Target, ribosomal silencing factor RsfS from Bacteroidia: MLKTEQVVNKIIEALEDNKAHRIVKIDLRKIENCFCSFFVICHGTSGTHIAGLTDAVEEKVREDLDERPFHIEGLNAAQWVVVDYGDIVVHIFEKELRDYYQLEDFWADAQITEIAGEPEMLTYSGYHTTNGTN

Starting nanobody, with residues numbered sequentially along each chain: QVQLQESGGGLVQAGGSLRLSCAASERLSSLLSVGWYRQAPGKEREFVATINGNGRPRYADSVKGRFTISRDNAKNTVYLQMNSLKPEDTAVYYCAADRITRSGIDYYWGQGTQVTVSS

Folding the sequences together gives this model.
Amino acid sequence: MLKTEQVVNKIIEALEDNKAHRIVKIDLRKIENCFCSFFVICHGTSGTHIAGLTDAVEEKVREDLDERPFHIEGLNAAQWVVVDYGDIVVHIFEKELRDYYQLEDFWADAQITEIAGEPEMLTYSGYHTTNGTN
Amino acid sequence: QVQLQESGGGLVQAGGSLRLSCAASERLSSLLSVGWYRQAPGKEREFVATINGNGRPRYADSVKGRFTISRDNAKNTVYLQMNSLKPEDTAVYYCAADRITRSGIDYYWGQGTQVTVSS
Repeated sequence: MLKTEQVVNKIIEALEDNKAHRIVKIDLRKIENCFCSFFVICHGTSGTHIAGLTDAVEEKVREDLDERPFHIEGLNAAQWVVVDYGDIVVHIFEKELRDYYQLEDFWADAQITEIAGEPEMLTYSGYHTTNGTN
Repeated sequence: QVQLQESGGGLVQAGGSLRLSCAASERLSSLLSVGWYRQAPGKEREFVATINGNGRPRYADSVKGRFTISRDNAKNTVYLQMNSLKPEDTAVYYCAADRITRSGIDYYWGQGTQVTVSS
């Protein structure tokens, strides 16, 4: 298993263990001229949860793989945190901002894998079937 | 590197209107969002409004109903129409943009434009 894939898997494990919602892996390796290999996208339920998810990813990747991010952006507000591992970029959103930016739709041709995460609390409202339309 | 140039600031009486412009050096469609933040003296910079690549706006509660953000893709320009201005809207207004890059998300800021609302 490539080192990058080991890091992605560890990031996803940390997010799953800490109850992240709707974890999505975007595989960019087949996109021509792409400058990173993976995006990992999820959301948390509160600023405290988002900060906790960030800490969990950092800790697990450091402890298990001795890897550290080059940069972490947005942690003070904890509404959209970006954890930059260079070849892997992790996006941890509050739900409203995730729905606003729709980062998953930015690369129409990328391979997208949704990992089982915490289900959305509002699926009964019907908005679930209209996600991806703006 | 994305360059952002604000214009349209100035002095206006309470209840008046101003229109801010932010010209971007790249196509707006290559940016996740473009928006406005403001900073009053002695206060932290605060979110005002953004518009994403699909044209969907988002506003701070303090400006909803009074401010309208819009974009003109042909001119690579984002506008902030500010109506019913209040003295508490006095601040330096900064244009800001987010772009996906090799290192994750890059954030770009303009130099700011002063808006002063007199009573």

All structures and binding effects described here are model predictions, and experiments might show something different.

## Design 1: T101W and S103F

On this prediction, T101W and S103F in CDR3 would make binding weaker. The original threonine and serine only grazed target Phe35 and Asp84, respectively. The variant could not be placed reliably on the target, so a lack of room for two aromatic rings was only a possible explanation. The starting nanobody remained the template, the best design so far and the base for the next edits.

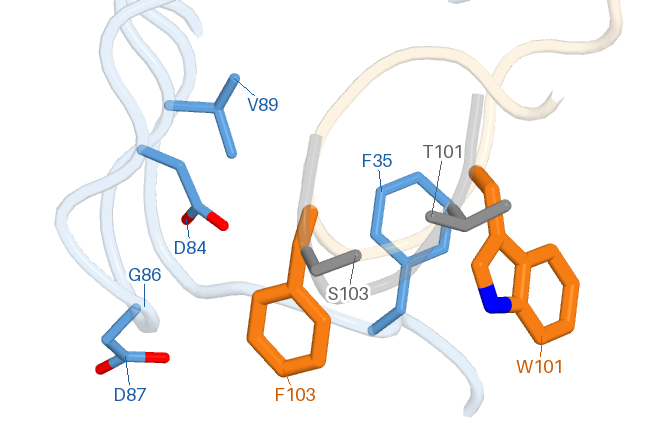
T101W and S103F near target Phe35, Asp84 and Val89, with old side chains in gray, new ones in orange and target residues in blue. Only one of the repeated predictions is pictured each time, with dashes for its possible hydrogen bonds; the text goes by what most predictions agree on, which may be fewer bonds.

## Design 2: S29H, T50G and R56Y

With S29H in CDR1 and T50G and R56Y in CDR2, the predicted verdict for binding was impairment. Binder Ser29 had lain at the edge of target Phe106, whereas Thr50 and Arg56 both hydrogen-bonded to target Tyr100. No dependable complex emerged, but glycine lacks the threonine hydroxyl and may have loosened the hold on that tyrosine. The edits were dropped.

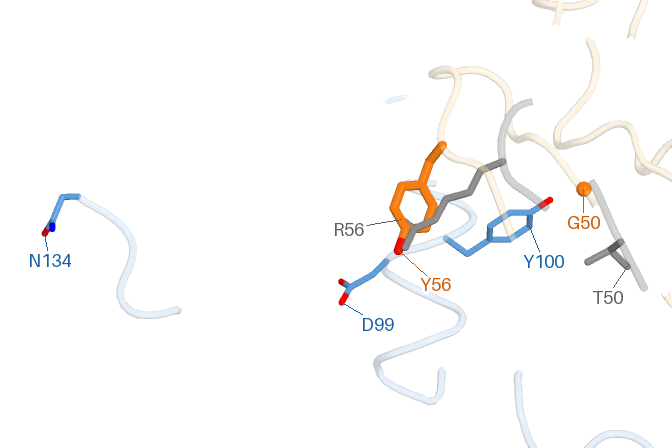
R56Y and T50G with target Asp99 and Tyr100.

## Design 3: G53R, N54G and I105P

The G53R, N54G and I105P variant was predicted to bind more tightly than the template, and replaced it. In CDR2, Arg53 reached target Phe106 where glycine had made no lasting contact, while Gly54 gave up a faint contact with target Gln102. In CDR3, Pro105 stayed against target Trp80 but lost the isoleucine's contact with His91.

Elsewhere, binder Ile100 gained contact with target Trp80, and binder Arg102 formed a salt bridge with target Asp84. These gains apparently outweighed the loss of backbone hydrogen bonds from binder Thr50, Ile51 and Arg56 to target Tyr100, although no single edit could be credited.

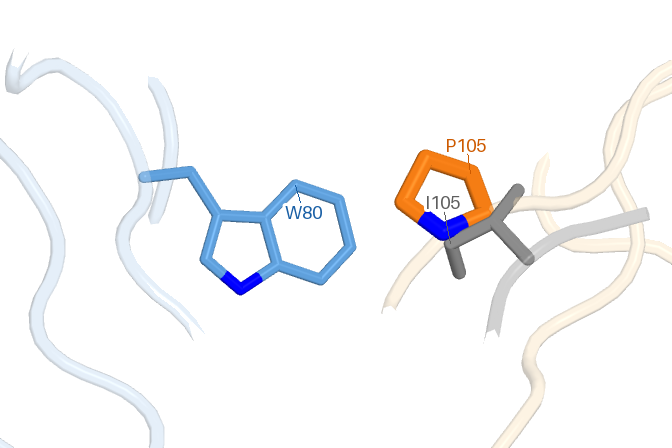
I105P beside target Trp80, with the old binder laid onto the new pose.

## Design 4: D98E

D98E in CDR3 was flagged as a predicted affinity gain. Aspartate had hydrogen-bonded to target Tyr101, and glutamate kept that bond while also resting against the tyrosine. The extra methylene probably allowed closer packing without changing the charge. Glu98 entered the template.

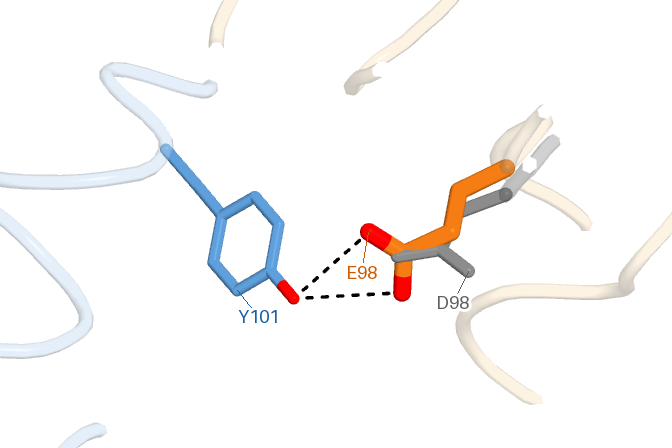
D98E beside target Tyr101.

## Design 5: E98R, R102Y and S103K

E98R, R102Y and S103K, all in CDR3, were predicted to be a major setback and were discarded. In the template, Glu98 engaged target Tyr101, and Arg102 paired with target Asp84 while hydrogen-bonding to the backbone of Phe35 and Gly86. Binder Ser103 was peripheral. The variant's placement was uncertain, but reversing one charge and removing another plausibly disrupted both polar anchors.

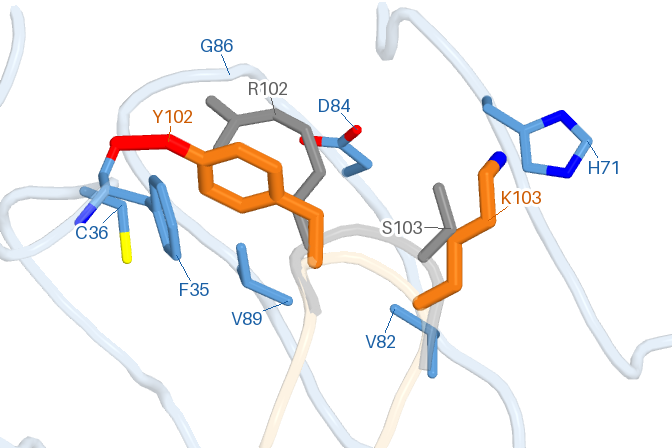
R102Y and S103K with target Phe35, His71, Asp84 and Gly86.

## Design 6: L31I and P105L

L31I in CDR1 and P105L in CDR3 were a large computed loss for binding. Binder residue 31 skimmed target Phe106 before and after, while Leu105 kept target Trp80 and added Tyr101. Binder Glu98 no longer lay against Tyr101, and binder Ile100 exchanged target Phe106 for His91. Leucine may have crowded Glu98, or the loop may have needed proline's rigidity. The template was kept.

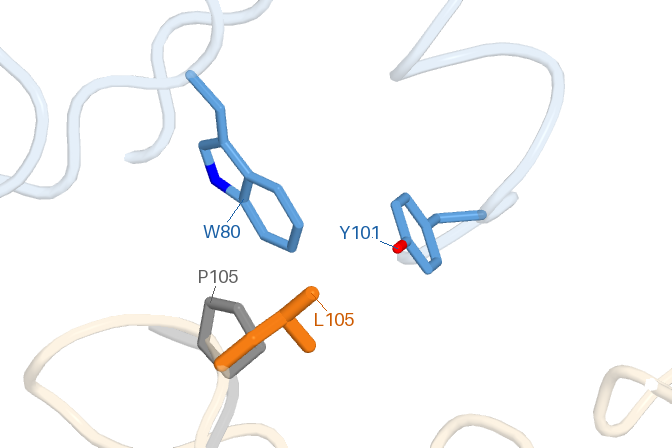
P105L with target Trp80 and Tyr101.

## Design 7: L31I, I100V and P105Y

On this prediction, L31I, I100V and P105Y would make binding much weaker. Binder Ile100 had occupied a hydrophobic patch formed by target Phe35, Trp80, Leu103, Phe106 and Trp107. Valine might underfill it, and tyrosine might fit poorly where proline met Trp80, but there was no trustworthy structure to check. As in design 6, an effect of the peripheral L31I could not be excluded. None of the edits was retained.

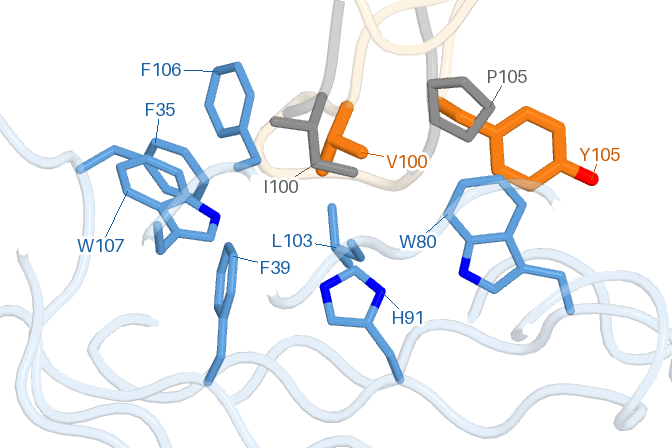
I100V and P105Y among target Phe35, Trp80, Leu103, Phe106 and Trp107.

## Design 8: R56I

With R56I in CDR2, the computed verdict for binding was no change. In this template Arg56 only brushed target Tyr100, and isoleucine did the same, suggesting that little depended on the charge here. The template kept its arginine.

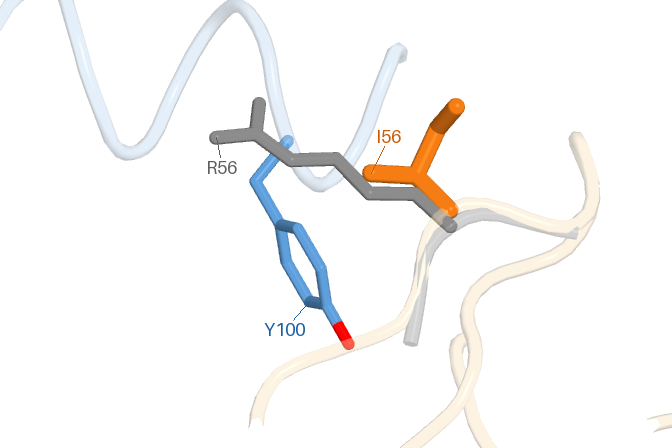
R56I beside target Tyr100.

## Design 9: R53I, R58W and I100Y

The R53I, R58W and I100Y variant was expected to bind far less tightly than the template, and was set aside. Binder Arg53 and Arg58 had leaned on target Phe106 and Tyr100, respectively. A bulky tyrosine with a polar hydroxyl might not suit the hydrophobic patch around binder position 100. With three edits and no reliable binding mode, however, the cause stayed open.

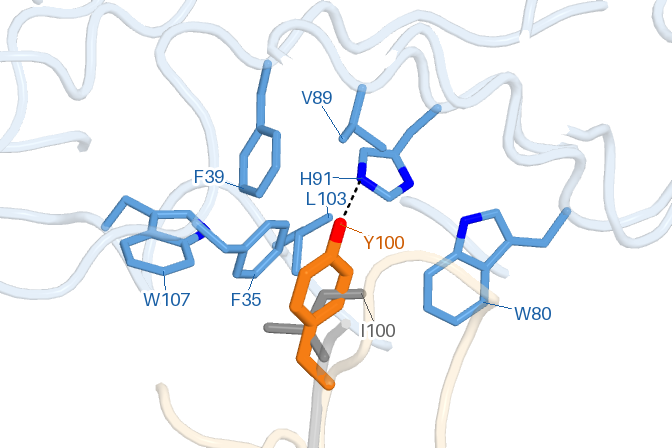
I100Y among target Phe35, Phe39, Trp80, Leu103 and Trp107.

## Design 10: T101F and R102M

T101F and R102M in CDR3 were flagged as a large predicted affinity loss. Binder Thr101 had scarcely met target Phe35, whereas Arg102 supplied a salt bridge to target Asp84 and hydrogen bonds to the target backbone. Methionine is long but cannot replace a charged guanidinium group. That was a plausible cause, although the complex was poorly defined and the added phenylalanine may also have mattered. The template stood.

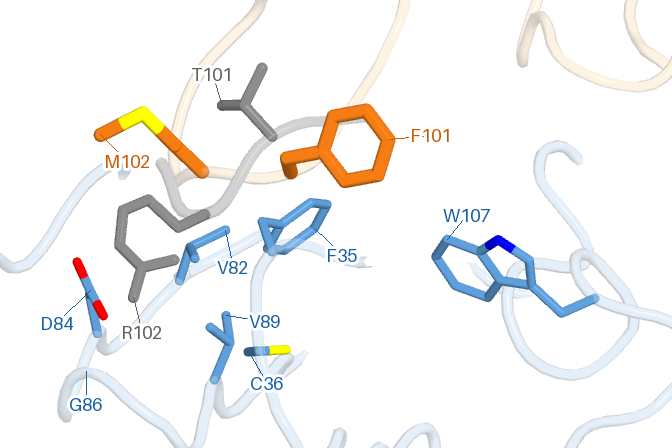
R102M and T101F near target Phe35, Asp84 and Gly86, with the variant laid onto the earlier design's pose.

## Design 11: N52S and I100L

N52S in CDR2 and I100L in CDR3 were predicted to be an improvement, and both were carried forward. Ser52 preserved the asparagine's packing against target Tyr100 and its hydrogen bond to that residue's backbone, and added a bond from its own backbone. Leu100 kept target Phe35 and Trp80 and gained Phe39, while leaving Leu103, Phe106 and Trp107. Leucine's different branching may have fitted better despite its narrower reach, or the benefit may have come from the serine.

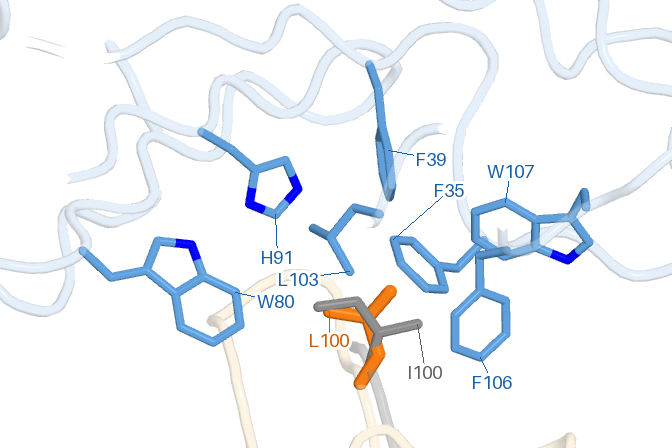
I100L among target Phe35, Phe39, Trp80, Leu103, Phe106 and Trp107.

## Design 12: S33I and G104Y

S33I in CDR1 and G104Y in CDR3 were a large modelled loss for binding. Both original residues had made only marginal contact. Ile33 now met target Phe106, and Tyr104 lay against target Glu73, Trp80 and Val82, hydrogen-bonding to the Trp80 backbone.

The nanobody shifted and gained further contacts, but its Leu32 lost target Trp80 and Tyr101, and its Thr50 lost the hydrogen bond to target Tyr100. The larger side chains seemed to have made new contacts at the expense of more valuable ones. Neither edit was kept.

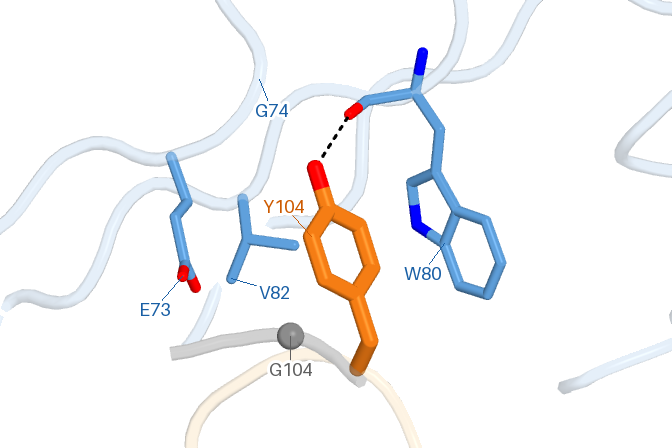
G104Y with target Glu73, Gly74, Trp80 and Val82.

## Design 13: L32R and S52F

On this prediction, L32R in CDR1 and S52F in CDR2 would weaken binding greatly. Binder Leu32 had nestled among target Trp80, Tyr101 and Phe106, where burying a charge would probably be costly. Phenylalanine at binder position 52 would put a large ring in place of a small hydrogen-bonding group beside target Tyr100. The variant had no credible placement to distinguish these explanations, and the template was unchanged.

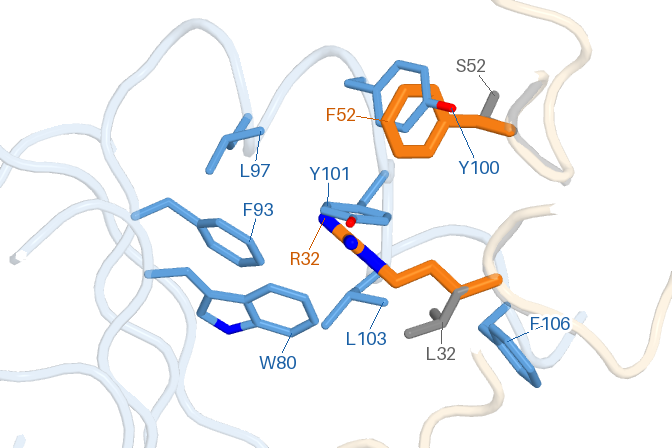
L32R and S52F near target Trp80, Tyr100, Tyr101 and Phe106, with the variant laid onto the earlier design's pose.

## Design 14: S52N and R53G

With S52N and R53G, which restored two starting CDR2 residues, the predicted verdict for binding was impairment. Asn52 made the same kinds of contact with target Tyr100 as serine had. Gly53, however, lost the arginine's packing against target Phe106 and its hydrogen bond to the Asp105 backbone. Binder Thr50 and Arg102 also lost packing against target Tyr100 and Gly86, respectively. The contacts pointed to position 53 without isolating it, and the reversions were dropped.

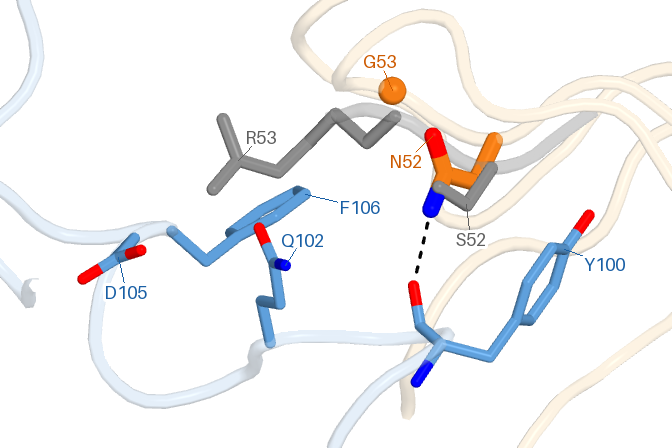
S52N and R53G with target Tyr100, Gln102, Asp105 and Phe106.

## Design 15: R58V

The R58V variant was expected to bind about as well as the template. Valine preserved this CDR2 position's contact with target Tyr100, which suggested that nonpolar contact was sufficient. Binder Arg56 lost a hydrogen bond to the backbone of target Asp99 at no evident cost. The template retained Arg58.

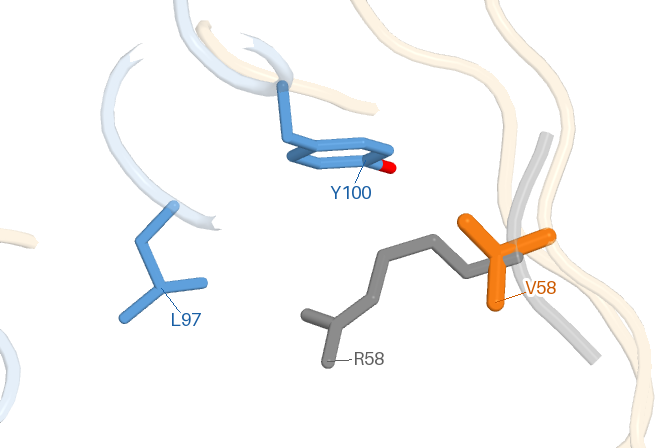
R58V with target Leu97 and Tyr100.

## Design 16: R53N and R56I

R53N and R56I in CDR2 were flagged as a computed affinity gain and joined the template. Asn53 still rested on target Phe106, without the bond to the Asp105 backbone. Arg56 had by now acquired hydrogen bonds to target Asp99 and Gln102; Ile56 gave these up but stayed against target Tyr100 and Gln102. The contacts did not explain the gain. R56I alone had been neutral in design 8, but on a different template, so R53N could not take sole credit.

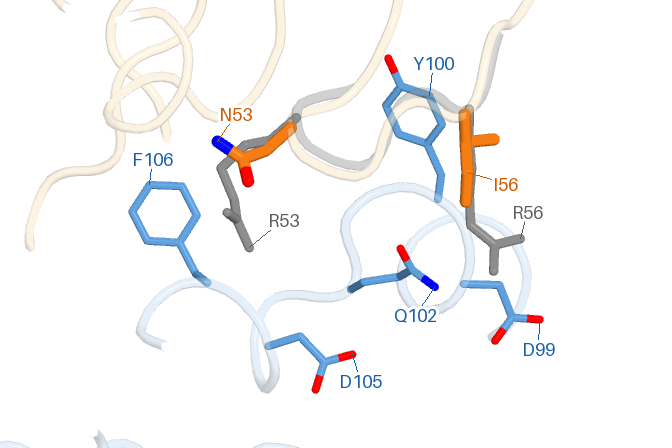
R56I and R53N with target Asp99, Tyr100, Gln102, Asp105 and Phe106.

## Design 17: T101S

T101S in CDR3 was predicted to be a wash. Both side chains made only glancing contact with target Phe35, so the threonine methyl group appeared to contribute little. Thr101 stayed in the template.

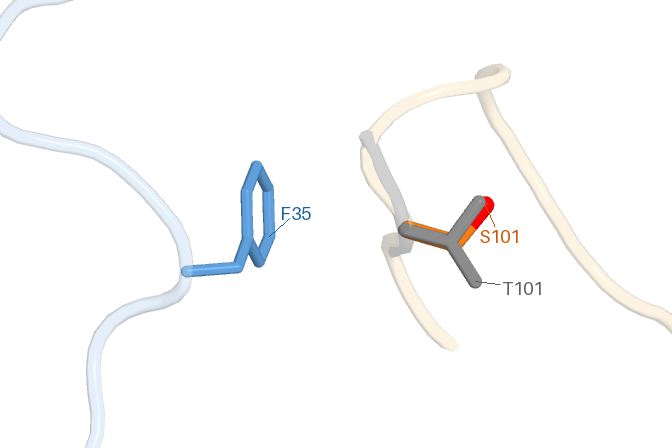
T101S beside target Phe35.

## Design 18: S30E

S30E in CDR1 was binding-neutral in the model. Glutamate, like serine, sat at the fringe of target Phe106, presumably leaving its charge in solvent. The edit was not adopted.

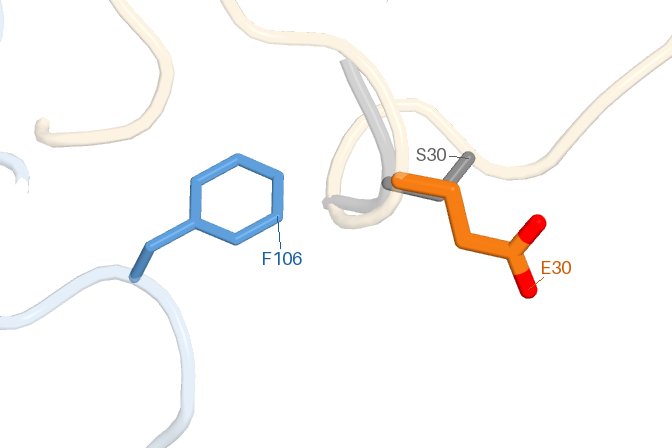
S30E beside target Phe106.

## Final design and target preferences

Design 16 was the best overall, with a confidently modelled interface and far better predicted binding than the start. It carried N52S, G53N, N54G, R56I, D98E, I100L and I105P.

Final nanobody: QVQLQESGGGLVQAGGSLRLSCAASERLSSLLSVGWYRQAPGKEREFVATISNGGIPRYADSVKGRFTISRDNAKNTVYLQMNSLKPEDTAVYYCAAERLTRSGPDYYWGQGTQVTVSS

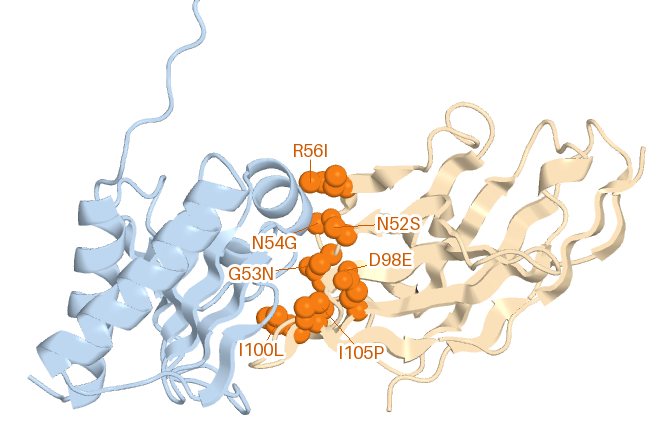
The final complex, with the target in pale blue, the binder in pale orange and side chains that differ from the start as orange spheres.

The predictions favored nonpolar side chains against the aromatic surface of RsfS. Binder Leu32 met target Trp80, Tyr101 and Phe106, binder Leu100 met target Phe35, Phe39 and Trp80, and binder Pro105 also covered Trp80. Two charged binder residues supplied polar anchors: Arg102 for target Asp84 and the nearby backbone, and Glu98 for target Tyr101. Only D98E was shown to help on its own; the other preferences were inferred from contacts and combined edits.

In CDR2, the predictions favored small hydrogen-bonding residues, Thr50 and Ser52, beside target Tyr100. Binder positions 56 and 58 packed against the same tyrosine and did not need a charge. Position 53 fared better with a side chain that reached target Phe106, arginine or asparagine, than with glycine. Peripheral positions 30 and 101 tolerated glutamate and serine, respectively.

The predictions disfavored combinations that replaced binder Arg102 or Pro105, removed the Thr50 side chain, or put a positive charge at position 32 or 98. Every design that introduced an aromatic residue also fared worse, although each carried other edits. On this evidence, added bulk that displaces the established contacts is best avoided, even where it makes new ones.